Mutating a minibinder against a Bacillaceae PTS system protein

The target was a PTS system protein from Bacillaceae: MKNILLACSSGMSTSLLVTKMEEVAKEQGIEVNIWAVGQDKAQTEMEKADVLLIGPQMRFMKKKFEKMASEYNLPLDVIDPVAYGRVDGKAVLNKALELIGD

The starting minibinder was: SEEERRIAELQPVMDRLFAILLKFGRLDDFERITRKLDEIDDFSAADVLRIYRTVFDDLDELVKRQGMATKESLDLLATAKAKIDEYERRVNQ

Modelled complex:
Amino acid sequence: MKNILLACSSGMSTSLLVTKMEEVAKEQGIEVNIWAVGQDKAQTEMEKADVLLIGPQMRFMKKKFEKMASEYNLPLDVIDPVAYGRVDGKAVLNKALELIGD
Amino acid sequence: SEEERRIAELQPVMDRLFAILLKFGRLDDFERITRKLDEIDDFSAADVLRIYRTVFDDLDELVKRQGMATKESLDLLATAKAKIDEYERRVNQ
């Protein structure tokens, strides 16, 4: 089970991206748990995650999230804005798996 | 802090404006404008609010001058402008 946390400002675009990522994971036979929270809940949810992906609209938070995530040795990066805008679940899922390193 | 509260109030409105760019297929503009929010180690919450003014001005011009003006997008622009203007007035007093 791979626990993938998205720190996104929410909305329908984020929900659709999660759905696309879940579809790709199912096709690849990978068990995932993917959820999205706003910036106010990201710190408390990091404990549950294997990787954090940051929405491009929240990229100003990257350094702050890195400091919080260091306690959990949690890898993180900002979602590529083009992949986010195209709702490219495969590209985003593959980035998450690459950061986890399995 | 008050700046953090202002960010929390603005963020949903700004997110919906960013979504307008995506709705109209403006991926290059979405990338360019979201990169203005790029992380800098020494930025404070007040710096984020100042960057939001710059981002708002860019979004406002794009929406109005490049064919993305709808009731929704114009209402979002008015809401964001009101919130940013109010913050700036308080800081200048």

All structures and binding effects described here came from computation, not from experiment.

For tyrosine in place of Thr34, in the binder's second helix, binding was expected to fall. The threonine had rested against the target's Pro56, and the mutant could not be placed reliably. There was probably too little room for an aromatic ring.

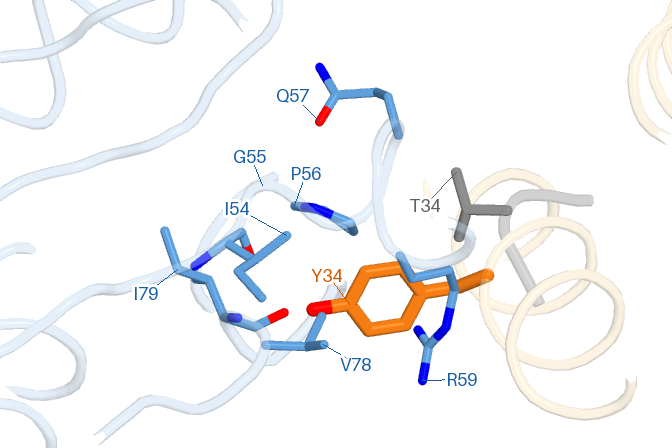
Tyrosine (orange) in place of Thr34 (gray), overlaid on the earlier pose near target Pro56, Gln57 and Arg59 (blue). Throughout, dashed lines are the polar contacts of just the one model drawn; a bond that most other predictions lack is treated as absent in the text.

In the design with valine in place of Ile7, valine in place of Phe18, proline in place of Leu22 and glutamate in place of Asp38, the predicted interaction was weakened. The original residues had met the target at Phe60, Gln57, the Tyr84–Gly85 pair and Arg59, respectively. No trustworthy complex emerged. Proline may have disrupted the first helix, but its effect was not isolated.

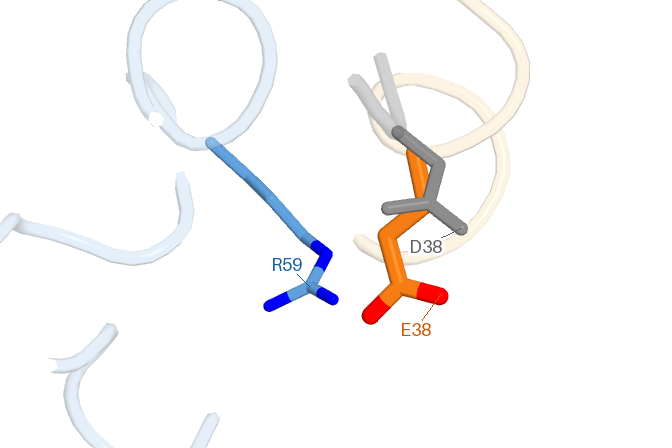
Glutamate in place of Asp38, beside target Arg59.

Arginine in place of Leu37, compared with the starting binder, produced tighter predicted binding. This second-helix leucine had lain against target Gln57, Arg59 and Phe60, whereas arginine only grazed Phe60. The benefit may have arisen elsewhere, since binder Leu27 now reached target Val82 and binder Ile51 reached Phe60. This became the working design.

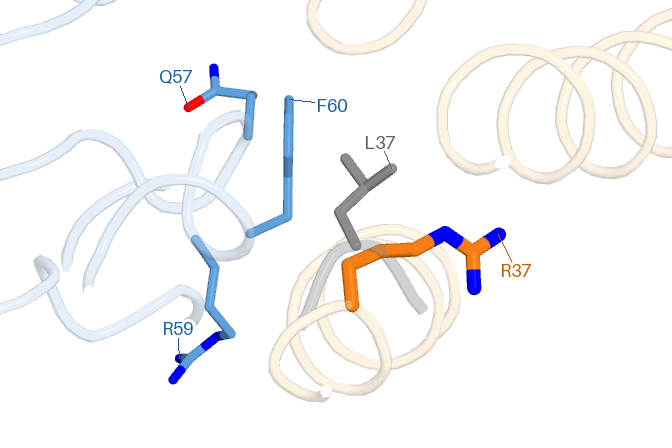
Arginine in place of Leu37, with target Gln57, Arg59 and Phe60.

The thing to know about serine in place of Asp15 is that it greatly weakened the modelled interaction. From the first helix, the aspartate had hydrogen-bonded to target Ser9. Serine, shorter and uncharged, plausibly could not sustain that bond, though the mutant's position was too uncertain to tell.

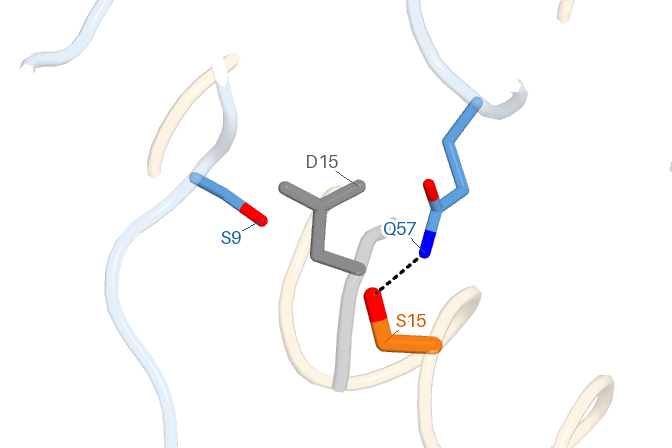
Serine in place of Asp15, near target Ser9 and Gln57.

For asparagine in place of both Gln11 and Ala19, with valine in place of both Glu31 and Leu62, binding was expected to rise. On the first helix, Asn11 gave up glutamine's hydrogen bond to the target's Gln57 backbone, while Asn19 gained one to target Ser13. Binder Arg37 now bonded to that backbone instead. Val31 kept glutamate's contacts with target Pro81 and Val82, a nonpolar patch that should suit valine better, and Val62, in the third helix, made no lasting contact. No mutation could be credited alone, and all were carried forward.

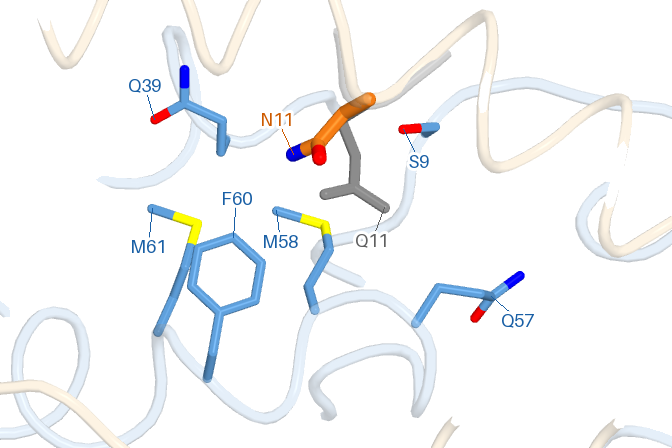
Asparagine in place of Gln11, with target Ser9, Gln39, Gln57, Met58 and Phe60.

With arginine in place of Asn11, the computed interaction was weakened. Asparagine had only brushed the target, and arginine added a hydrogen bond to its Gln39. However, binder Ile7 lost contact with Gln39, binder Arg37 lost its backbone bond, and binder Glu4 lost a salt bridge to target Lys64. New salt bridges from the binder's loop apparently did not compensate.

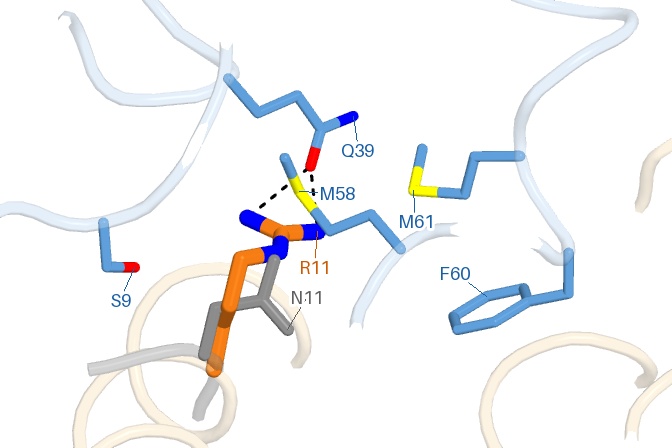
Arginine in place of Asn11, near target Gln39, Met58 and Phe60.

Phenylalanine in place of Leu22, methionine in place of both Asp38 and Glu39, and valine in place of Ile51 produced far looser predicted binding than the working design. Leu22 had covered target Tyr84 and Gly85, Glu39 had paired with target Arg59, and Ile51 and, faintly, Asp38 had touched target Phe60. Removing acids beside a basic surface may have hurt, but without a dependable pose the cause remained open.

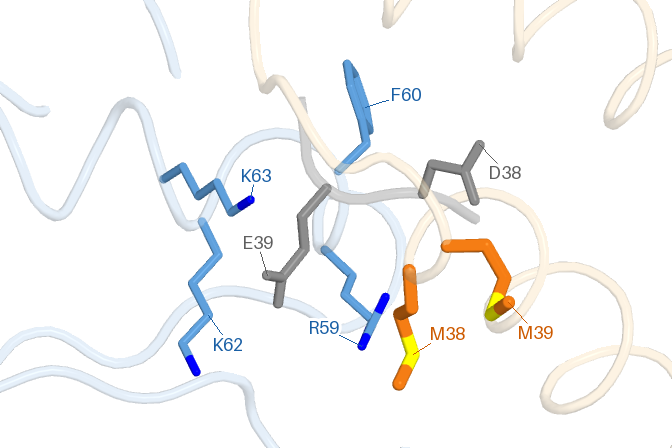
Methionines in place of Asp38 and Glu39, overlaid on the earlier pose near target Arg59, Phe60, Lys62 and Lys63.

Leucine in place of Arg37, a reversion, strengthened the modelled interaction. Leucine stayed against target Phe60 but gave up the bond to the Gln57 backbone. Binder Ile7 gained target Met61 and Lys64, and binder Glu3 took over the Lys64 salt bridge from Glu4, although binder Asn19 lost its bond to target Ser13. Since arginine had been favored earlier, the preference here seemed to depend on the intervening mutations. The working design kept leucine.

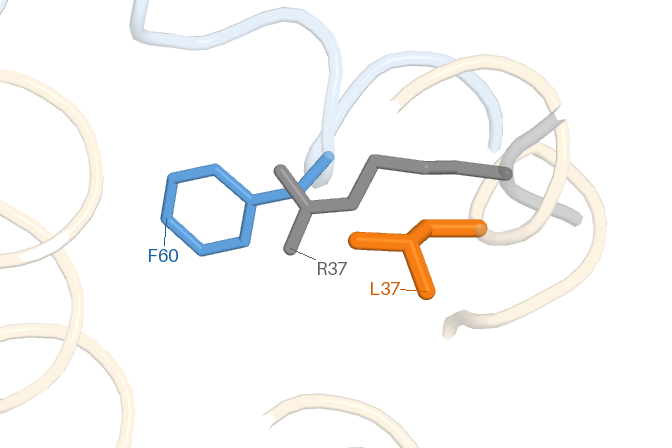
Leucine in place of Arg37 beside target Phe60, with the old binder overlaid on the new pose.

For tryptophan in place of Arg35, on the second helix, binding was expected to fall sharply. The arginine had sat near target Arg59, an apparent charge repulsion, and tryptophan lay against both Arg59 and Pro81. But the binder shifted, its Glu3 and Ile7 losing target Lys64. The local gain seemingly came at the expense of the overall fit.

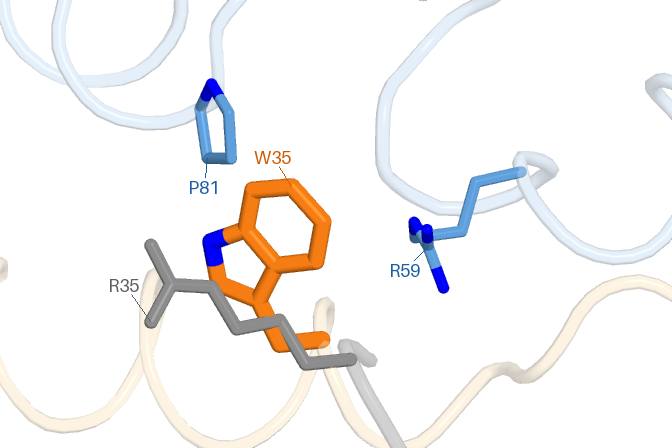
Tryptophan in place of Arg35 near target Arg59 and Pro81, with the old binder overlaid on the new pose.

In the design with phenylalanine in place of Glu3, glutamine in place of Leu10, proline in place of Phe18 and leucine in place of Thr34, the predicted interaction was greatly weakened. Glu3 had paired with target Lys64, while Leu10 and Thr34 had touched target Phe60 and Arg59, respectively. Phe18 had spanned target Pro56, Gln57, Pro81 and Tyr84. No reliable arrangement was found. Trading that ring for a helix-breaking proline was a likely, though unproven, contributor.

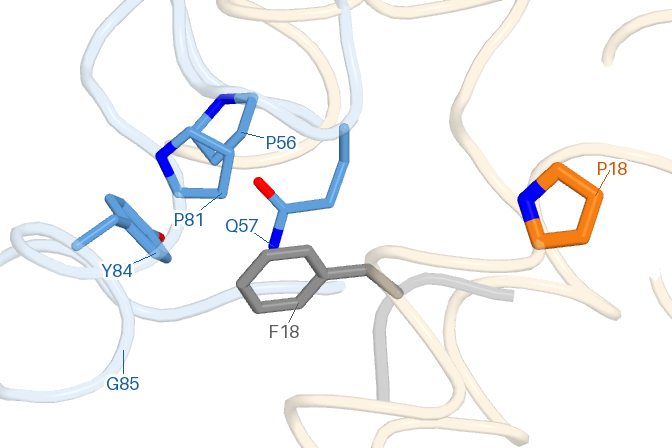
Proline in place of Phe18, overlaid on the earlier pose near target Pro56, Gln57, Pro81 and Tyr84.

Aspartate in place of Leu37, compared with the working design, produced much looser computed binding. It made no stable contact with the target, and binder Ile7 lost target Gln39 and Met61. Leucine and arginine both offer aliphatic carbons to the target's Phe60 ring, which a short, charged aspartate probably could not match.

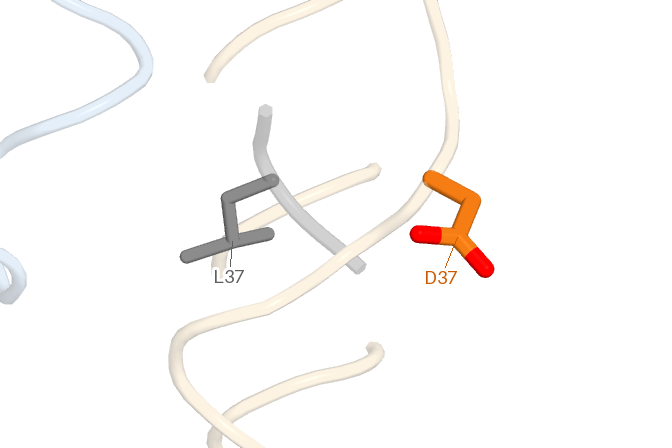
Aspartate in place of Leu37, with the old binder overlaid on the new pose and no target residue close enough to draw.

Together, leucine in place of Asp15, serine in place of Phe18, tryptophan in place of Thr34 and glutamine in place of Phe43 greatly weakened the modelled interaction. The binder's placement became uncertain. These mutations removed the hydrogen-bond partner of target Ser9, the ring against target Pro56 and Tyr84, and the loop ring against target Phe60, Met61 and Lys64, while adding bulk beside Arg59. Any of these could have mattered.

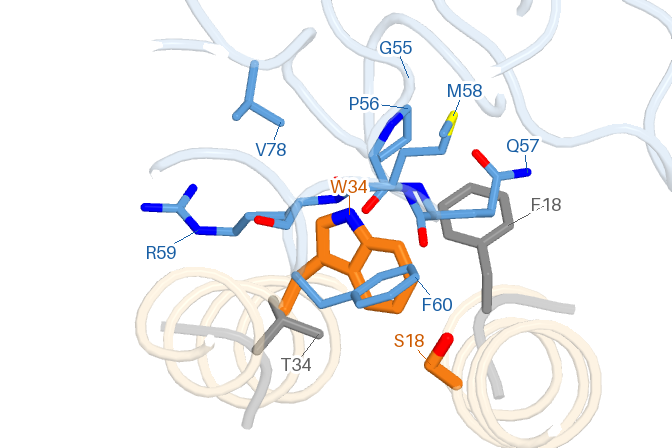
Serine in place of Phe18 and tryptophan in place of Thr34, overlaid on the earlier pose near target Pro56, Gln57 and Arg59.

For glycine in place of Arg35, binding was expected to drop steeply. Glycine removed the like charge near target Arg59, but binder Thr34 lost Arg59, and binder Glu39 and Asp41 lost contacts with target Lys63 and Lys67. Glycine may have loosened the helix leading into that loop. Given the tryptophan result, arginine perhaps supported a local geometry that neither replacement preserved.

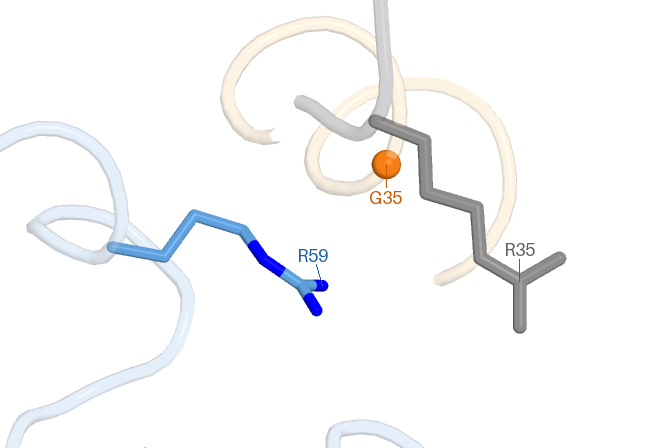
Glycine in place of Arg35 near target Arg59, with the old binder overlaid on the new pose.

With aspartate in place of Glu39, in the binder's loop, the predicted interaction was weakened. The charge was unchanged, yet the salt bridge to target Lys63 disappeared. One methylene shorter, aspartate presumably lacked the reach.

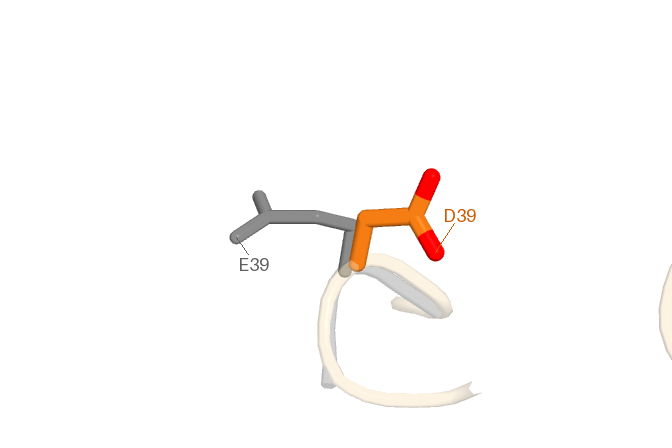
Aspartate in place of Glu39, with the old binder overlaid on the new pose and no target residue close enough to draw.

Tyrosine in place of Phe43 produced far looser predicted binding than the working design. Phenylalanine had nestled against target Phe60, Met61 and Lys64, whereas tyrosine made no persistent contact. The binder moved, its Glu3 and Ile7 losing contacts too. The added hydroxyl was probably hard to accommodate on this largely nonpolar patch.

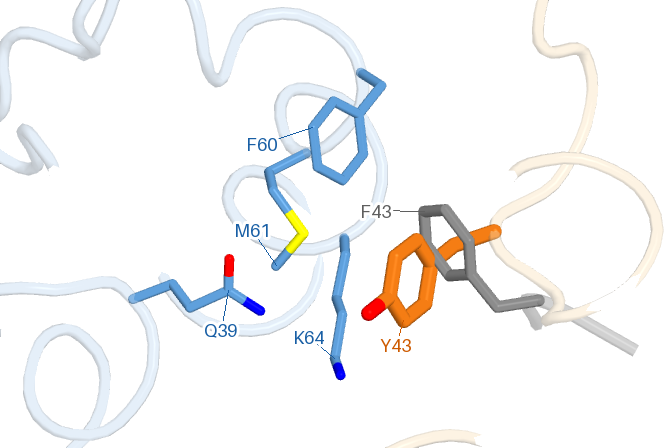
Tyrosine in place of Phe43, with target Gln39, Phe60, Met61 and Lys64.

Aspartate in place of Glu3 left the modelled interaction about the same. The salt bridge to target Lys64 dwindled to a glancing contact, and binder Leu22 lost target Gly85, suggesting that this bridge at the start of the first helix contributed little. The working design kept glutamate.

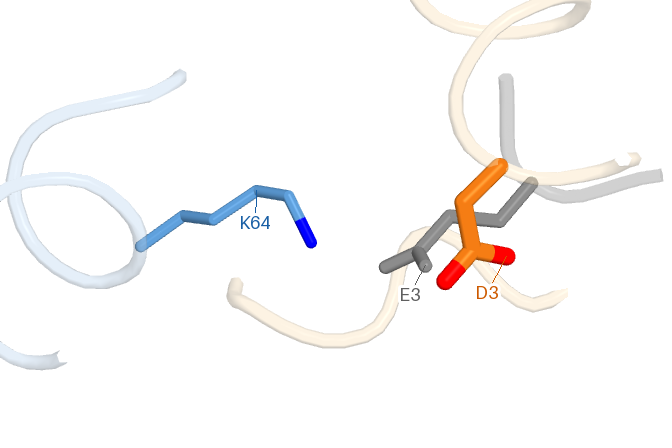
Aspartate in place of Glu3, beside target Lys64.

The best design overall differed from the start by Asn11, Asn19, Val31 and Val62, and was predicted to bind far better, with a confidently modelled interface. Its sequence was: SEEERRIAELNPVMDRLFNILLKFGRLDDFVRITRKLDEIDDFSAADVLRIYRTVFDDLDEVVKRQGMATKESLDLLATAKAKIDEYERRVNQ

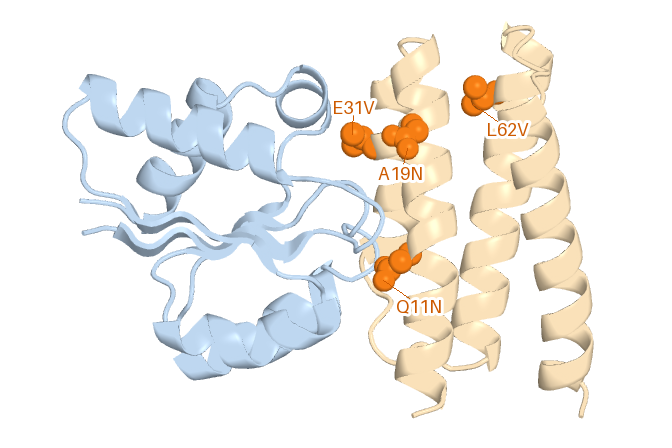
The final complex, with the target pale blue, the binder pale orange and the side chains that differ from the start as orange spheres.

The predictions favored a binder that covered the target's Phe60 with nonpolar side chains, here Ile7, Leu10, Met14, Leu37 and Phe43. Binder Phe18, Leu22, Leu27, Phe30 and Val31 covered the neighboring surface formed by target Pro56, Pro81, Val82, Tyr84 and Gly85, although none was mutated alone. Among polar binder residues, the predictions preferred Asp15 to serine opposite target Ser9, a compact Asn11 to arginine, and Arg35 to tryptophan or glycine despite its charge. Acidic Asp38, Glu39 and Asp41 complemented target Arg59, Lys63 and Lys67, with glutamate's length apparently needed at position 39. The changes to avoid in the binder were a bulky ring at 34, a short acid at 37, a hydroxyl on the ring at 43 and, less certainly, proline in the first helix.